Biochemist: The target is HisH, a subunit of imidazole glycerol phosphate synthase from Bacilli, and the design is a 71-residue minibinder.

Target sequence: MIVIIDYDTGNTKSISKALDFIGLQNKISSNHAEILQADGVILPGVGAFPEAMQELGRRGLDVTLKEMAESGKPMLGVCLGMQLLLESSDEHLFTKGLGLIPGHVEKLPDEPGFAVPHMGWNQLEIKRSTPLTKKLGGEYVYYVHSYYANCPNEYIIATSGYSVEVPSMINKGNIYGAQFHPEKSGQIGLEILKGFKEVTESCKSSQQ

Starting binder: QSADEKFAEELVEELVKQALEKDPSEETKEAAEKLRNHVAETLEMFKKRHGKNNFEALEDWIRFPYDNLFR

Here is the predicted structure of the unmutated complex.
Amino acid sequence: MIVIIDYDTGNTKSISKALDFIGLQNKISSNHAEILQADGVILPGVGAFPEAMQELGRRGLDVTLKEMAESGKPMLGVCLGMQLLLESSDEHLFTKGLGLIPGHVEKLPDEPGFAVPHMGWNQLEIKRSTPLTKKLGGEYVYYVHSYYANCPNEYIIATSGYSVEVPSMINKGNIYGAQFHPEKSGQIGLEILKGFKEVTESCKSSQQ
Amino acid sequence: QSADEKFAEELVEELVKQALEKDPSEETKEAAEKLRNHVAETLEMFKKRHGKNNFEALEDWIRFPYDNLFR
Repeated sequence: MIVIIDYDTGNTKSISKALDFIGLQNKISSNHAEILQADGVILPGVGAFPEAMQELGRRGLDVTLKEMAESGKPMLGVCLGMQLLLESSDEHLFTKGLGLIPGHVEKLPDEPGFAVPHMGWNQLEIKRSTPLTKKLGGEYVYYVHSYYANCPNEYIIATSGYSVEVPSMINKGNIYGAQFHPEKSGQIGLEILKGFKEVTESCKSSQQ
Repeated sequence: QSADEKFAEELVEELVKQALEKDPSEETKEAAEKLRNHVAETLEMFKKRHGKNNFEALEDWIRFPYDNLFR
């Protein structure tokens, strides 16, 4: 059972439908006991970083998510949810994140030919083989974001070029992030979610 | 004009109308043009990845950048 974290953000239904399609049992929930008992979690997000962190805090979900990470259970942050995994963000005002992966969120450069937000299909460059990236190579994924992760290279598992080298996927231990939307990326997005399913299954087996 | 193109154009213009009714600012007009261009430029990739005449998925796919641009 995977829990999709419900903190009044959009796009949870599309993620749930994608998980249903690949046969991964899931539930949209903000219930702390259900989250702590899950085999893994997906942290979605499409809003602004400060408002998202405030809403997680109001629900006590920031504490619950940190407990999940400490237990070694798999986590996947999607779009804003990836950014929330980092230490901090400059979006609107300086805000501390969950601090689960080292890094800082900052605005994409406003360059000619590279409109902000970065919106559309862009190609992945795989940096490291993981269960989520092992079947990928040069495929296109769907982005909609104005801010990006400034993250140490050791945590970057895929990138896309858009004025700067954008970390498209990050990883530390069983914690993964994707800046794009797997649930909007067609078959390639489904392959990434199947990779997360493998991580959750491997984690359960190793705990015996 | 395909059925997918007709559906997409009609939905985009409906959403733009709603956004301008709430806020007729220059920022809203710029976001409207970004949405129009985005949908026009990426519809073929959507059809390739999600199939033709998948109107439920197409509506969901259009509303997503709309919600991002007009927050």

Where do they meet?

Structural biologist: The binder's second and third helices lie against target strand residues W121 and Y142 and nearby loops carrying P117, M119, V144 and K184. All structures and binding effects here are computed, with no experimental test.

Biochemist: With the starting design as the incumbent, what about D to E at position 60 and N to Q at position 68?

Structural biologist: Predicted binding is about unchanged, so the incumbent stays. Both third-helix side chains lengthen but keep their chemistry. Position 60 switches its salt bridge from target K184 to K17, while 68 still rests against target V144.

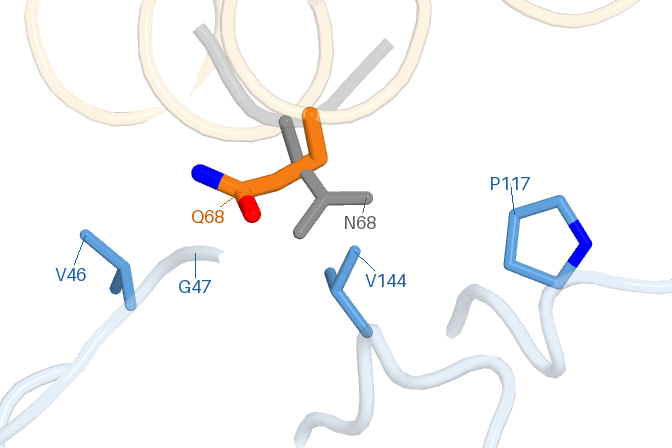
N to Q at position 68, old side chain gray and new orange, with target V46, G47, P117 and V144 in blue. Here and below, any dashes link polar atoms that lie close in one sampled model; some don't hold up in repeat predictions, and the text doesn't count them.

Biochemist: And M to R at position 45 with F to Y at position 46?

Structural biologist: This candidate scores below the incumbent. On the binder's second helix, M45 originally lies against target W121, which F46 only grazes. The candidate cannot be placed reliably, so contacts offer no explanation.

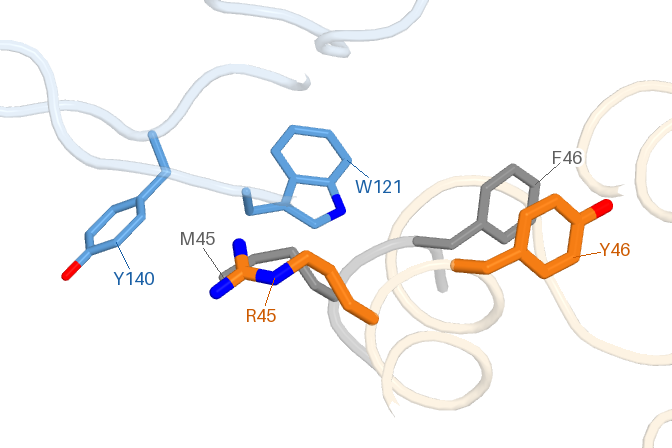
M to R at position 45 and F to Y at position 46, with target W121 and Y140.

Biochemist: What about H to D at position 50 and L to P at position 69?

Structural biologist: Computed binding goes down. Binder H50 skims target K184 and G186, and binder L69 covers target P117 and M119. The new arrangement is uncertain, though proline may disturb the third helix.

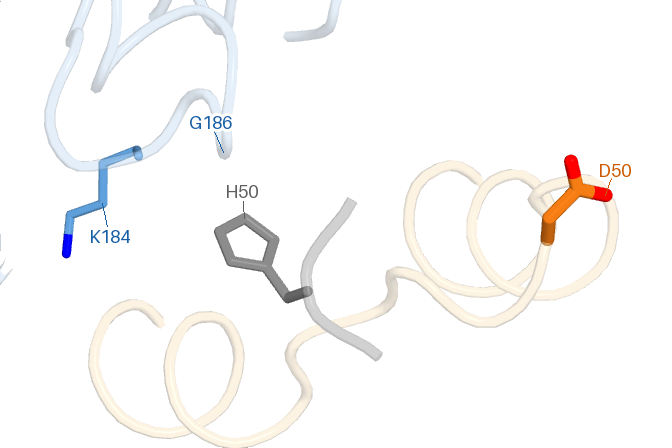
H to D at position 50, overlaid on the incumbent's pose, with target K184 and G186.

Biochemist: H to L at position 38, with M to V at position 45?

Structural biologist: It is a poorer predicted binder. Binder H38 sits against target M119 and Y142, hydrogen bonding to the latter. Leucine cannot make that bond, but without a dependable model neither replacement can be singled out.

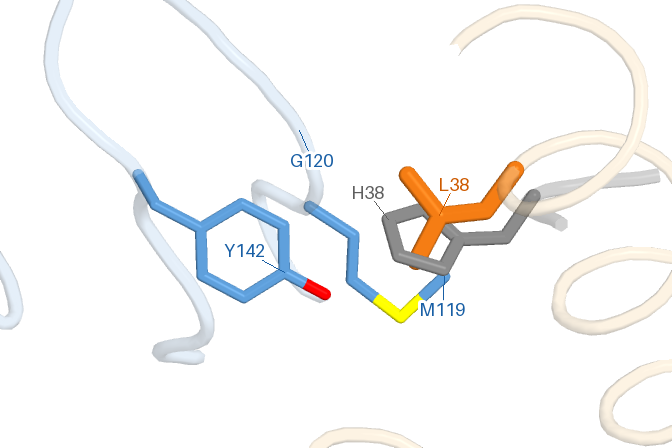
H to L at position 38, with target M119, G120 and Y142.

Biochemist: How about M to Q at position 45 and L to D at position 69?

Structural biologist: Predicted binding is reduced. Both original side chains meet nonpolar target surfaces. A charge beside target P117 and M119 could be costly, although the new contacts are unresolved.

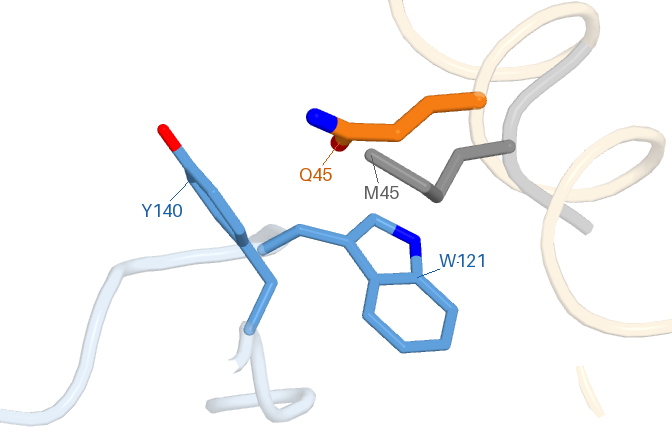
M to Q at position 45, with target W121 and Y140.

Biochemist: P to W at position 65, plus N to W at position 68?

Structural biologist: The candidate is predicted to bind more weakly. Binder P65 brushes target M119 and Y142, while binder N68 meets target V144. Two tryptophans may crowd this area, but their placement is unclear.

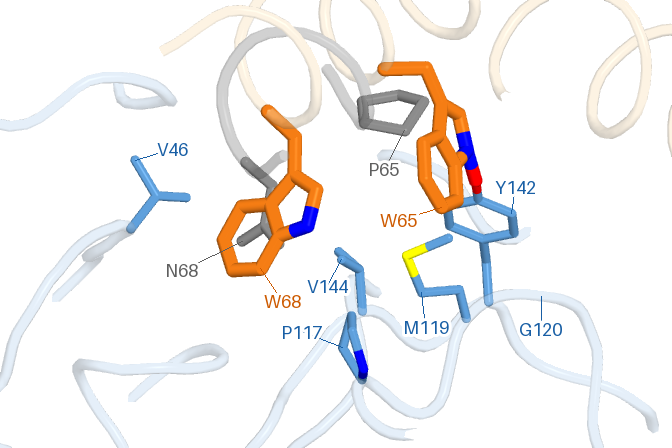
P to W at position 65 and N to W at position 68, with target M119, Y142 and V144.

Biochemist: What of N to M at position 68 and R to N at position 71?

Structural biologist: It scores about level with the incumbent and is not kept. Methionine reaches target V46 as well as V144, while loop position 71 loses its hydrogen bonds to the backbone of target V46 and G47. Gain and loss may cancel.

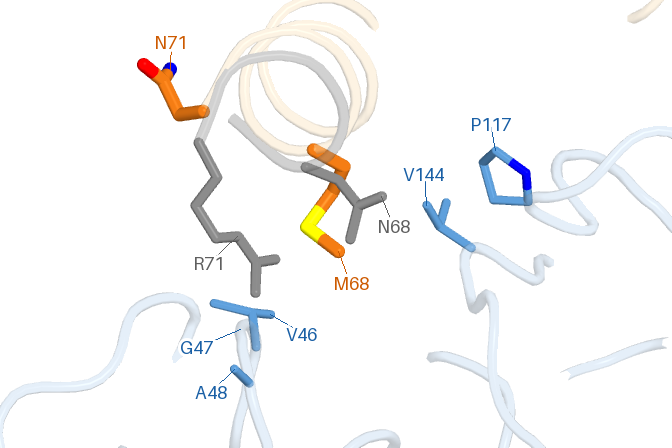
N to M at position 68 and R to N at position 71, with target V46, G47 and V144.

Biochemist: M to S at position 45, with L to Y at position 69?

Structural biologist: Computed binding drops. Serine offers target W121 less surface, and tyrosine may fit poorly by target P117 and M119, but no trustworthy structure confirms either idea.

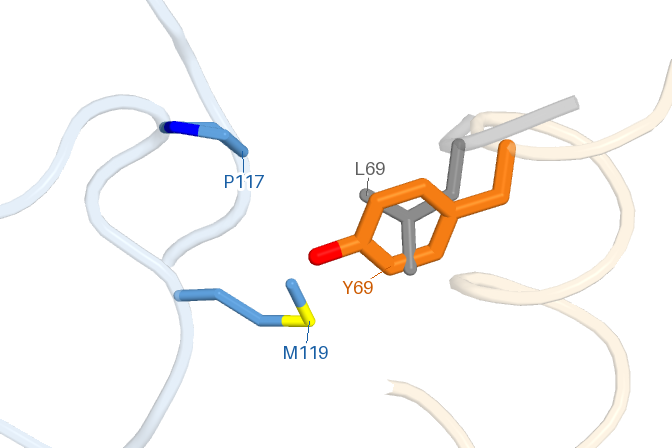
L to Y at position 69, with target P117 and M119.

Biochemist: And R to F at position 49 with E to K at position 56?

Structural biologist: Predicted binding is essentially the same, so the starting design remains. Phenylalanine preserves contact with target W121. The salt bridges from binder E56 to target K17 and binder D60 to target K184 disappear, suggesting they contribute little.

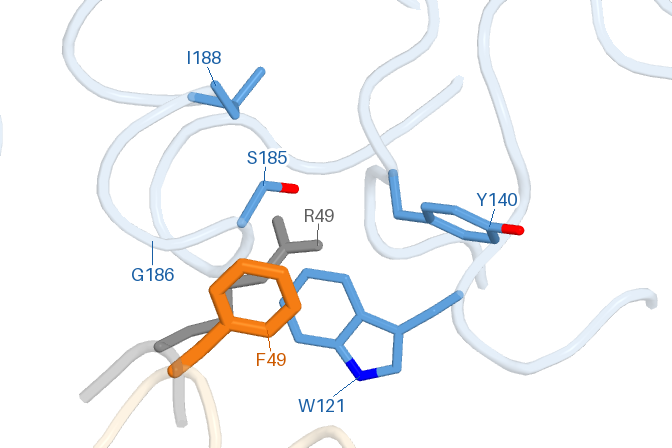
R to F at position 49, with target W121, Y140 and S185.

Biochemist: What about K to R at position 34 and N to Y at position 68?

Structural biologist: This candidate is predicted to bind far more tightly and becomes the incumbent. On the second helix, lysine hydrogen bonds to the backbone of target V116, and arginine adds that of P117. Tyrosine keeps the contact with target V144, extends to P117 and H145, and hydrogen bonds to S146, including its backbone. A ring with a polar tip seems suited to these loops, though the replacements share the credit. Binder H50 also gains a backbone hydrogen bond with target G186.

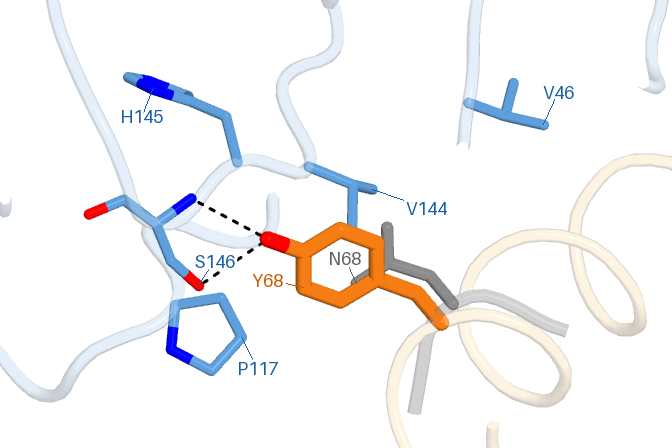
N to Y at position 68, with target P117, V144, H145 and S146.

Biochemist: From there, A to E at position 57 and W to F at position 61?

Structural biologist: It scores below the incumbent. Position 57 makes no lasting contact either way. Phenylalanine retains tryptophan's contact with target Y142 and adds W121 and K184, but binder T42 and R49 lose target W121, which may outweigh that.

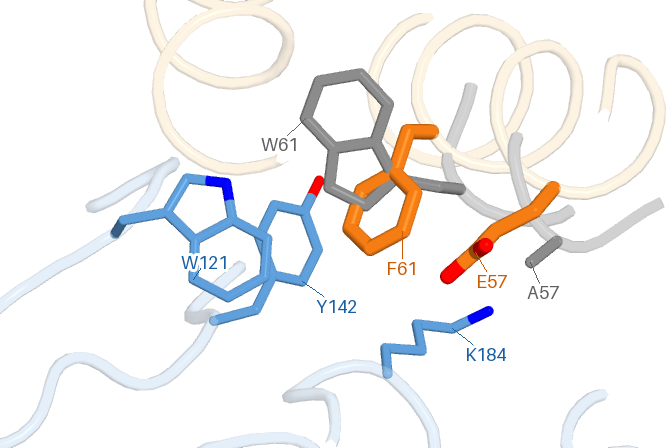
W to F at position 61 and A to E at position 57, with target W121, Y142 and K184.

Biochemist: R to M at position 34, with F to V at position 64?

Structural biologist: Predicted binding is greatly reduced. Methionine trades hydrogen bonds to the target backbone for nonpolar contact with P117. On the third helix, F64 spans target V46, V144, H181 and K184, whereas valine reaches only H181 and K184.

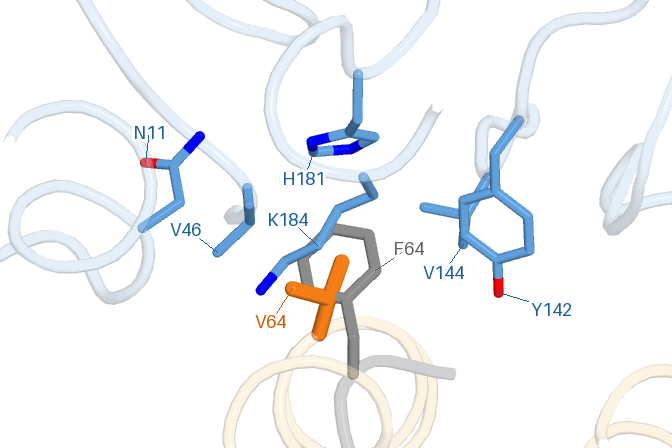
F to V at position 64, with target V46, V144, H181 and K184.

Biochemist: And D to Y at position 60 with F to V at position 64?

Structural biologist: It is a far poorer predicted binder. Tyrosine leans on target K184, giving up aspartate's salt bridge there and its hydrogen bond to target S14. Valine touches only target V144. Both candidates with this valine fall sharply, suggesting it is too small, though it is never tested alone.

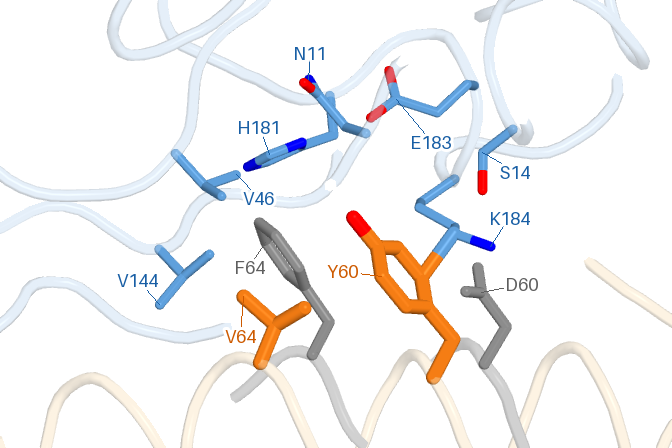
F to V at position 64 and D to Y at position 60, with target S14, V144 and K184.

Biochemist: How about W to M at position 61 and P to Y at position 65?

Structural biologist: Computed binding goes down steeply. Position 61 leaves target Y142 for K184, while position 65, already against target M119, now meets Y142 too. Binder H38 loses its hold on Y142, hydrogen bond included, so the new ring may displace a useful interaction.

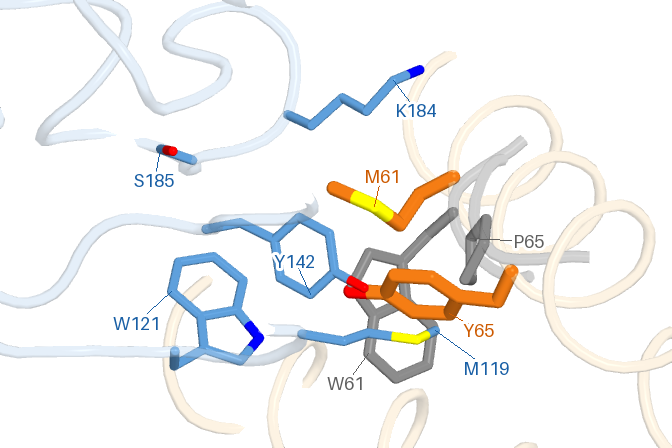
W to M at position 61 and P to Y at position 65, with target M119, Y142 and K184.

Biochemist: T to N at position 42, plus H to F at position 50?

Structural biologist: Predicted binding is improved, and both replacements carry forward. Position 42 stays against target W121. Phenylalanine gives up histidine's hydrogen bonds to the target backbone but lies along K184, S185 and G186. Binder R49 gains hydrogen bonds to the backbone of target Y140 and S185, which may help compensate.

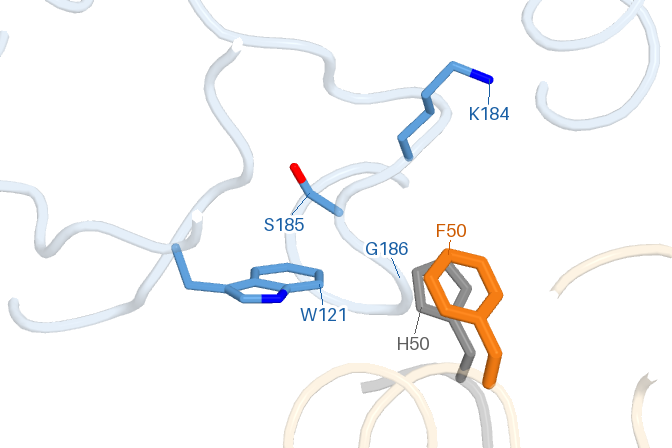
H to F at position 50, with target W121, K184, S185 and G186.

Biochemist: What about R to M at position 34 and M to R at position 45?

Structural biologist: The candidate scores above the incumbent and takes its place. Methionine exchanges arginine's hydrogen bonds for contact with target P117 and M119, a plausible nonpolar match. Position 45 stays on target W121, and binder R49 loses its new hydrogen bonds, so contacts explain the gain only partly. Each replacement also appears in a poorer candidate, so the accompanying changes seem to matter.

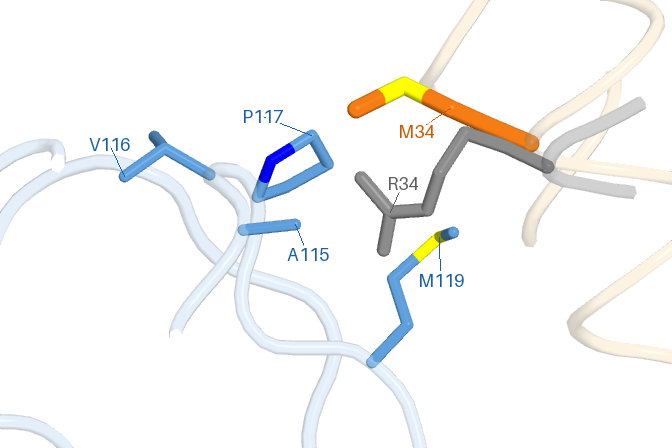
R to M at position 34, with target V116, P117 and M119.

Biochemist: And R to Y at position 49 with W to I at position 61?

Structural biologist: It is predicted to bind more weakly. Position 49 adds target Y140 to its contact with W121. Isoleucine touches target Y142 and K184 but lacks tryptophan's contact with W121 and hydrogen bond to Y142, possibly the greater loss.

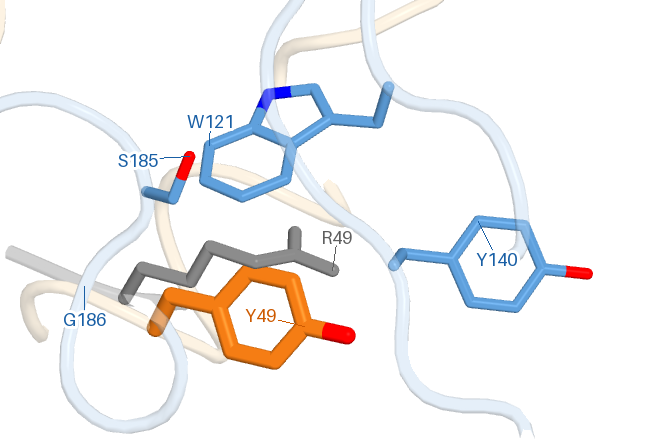
R to Y at position 49, with target W121 and Y140.

Biochemist: Which design ranks highest overall?

Structural biologist: The incumbent carrying M34, N42, R45, F50 and Y68, which is predicted to bind far more tightly than the start, with a confidently modelled interface.

Its sequence: QSADEKFAEELVEELVKQALEKDPSEETKEAAEMLRNHVAENLERFKKRFGKNNFEALEDWIRFPYDYLFR

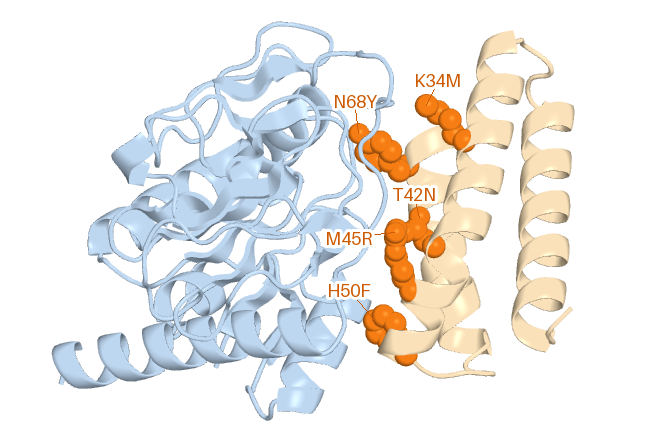
The final complex, target pale blue and binder pale orange, with side chains that differ from the start as orange spheres.

Biochemist: So what does this target want from a binder?

Structural biologist: The predictions favor an aromatic third helix: W61 against target W121 and Y142, F64 spanning target V46, V144, H181 and K184, and Y68 hydrogen bonding to target S146. They favor nonpolar binder M34 and L69 over target P117 and M119, binder H38 bonding to target Y142, and binder F50 beside target K184 and G186. Binder positions 42, 45 and 49 cover target W121 and can be polar, while the salt bridges from 56 and 60 appear dispensable.

They disfavor shrinking 61 or 64, bulky rings at 65, leucine at 38, and proline, aspartate or tyrosine at 69. Since every candidate pairs two replacements, each of these preferences is an inference.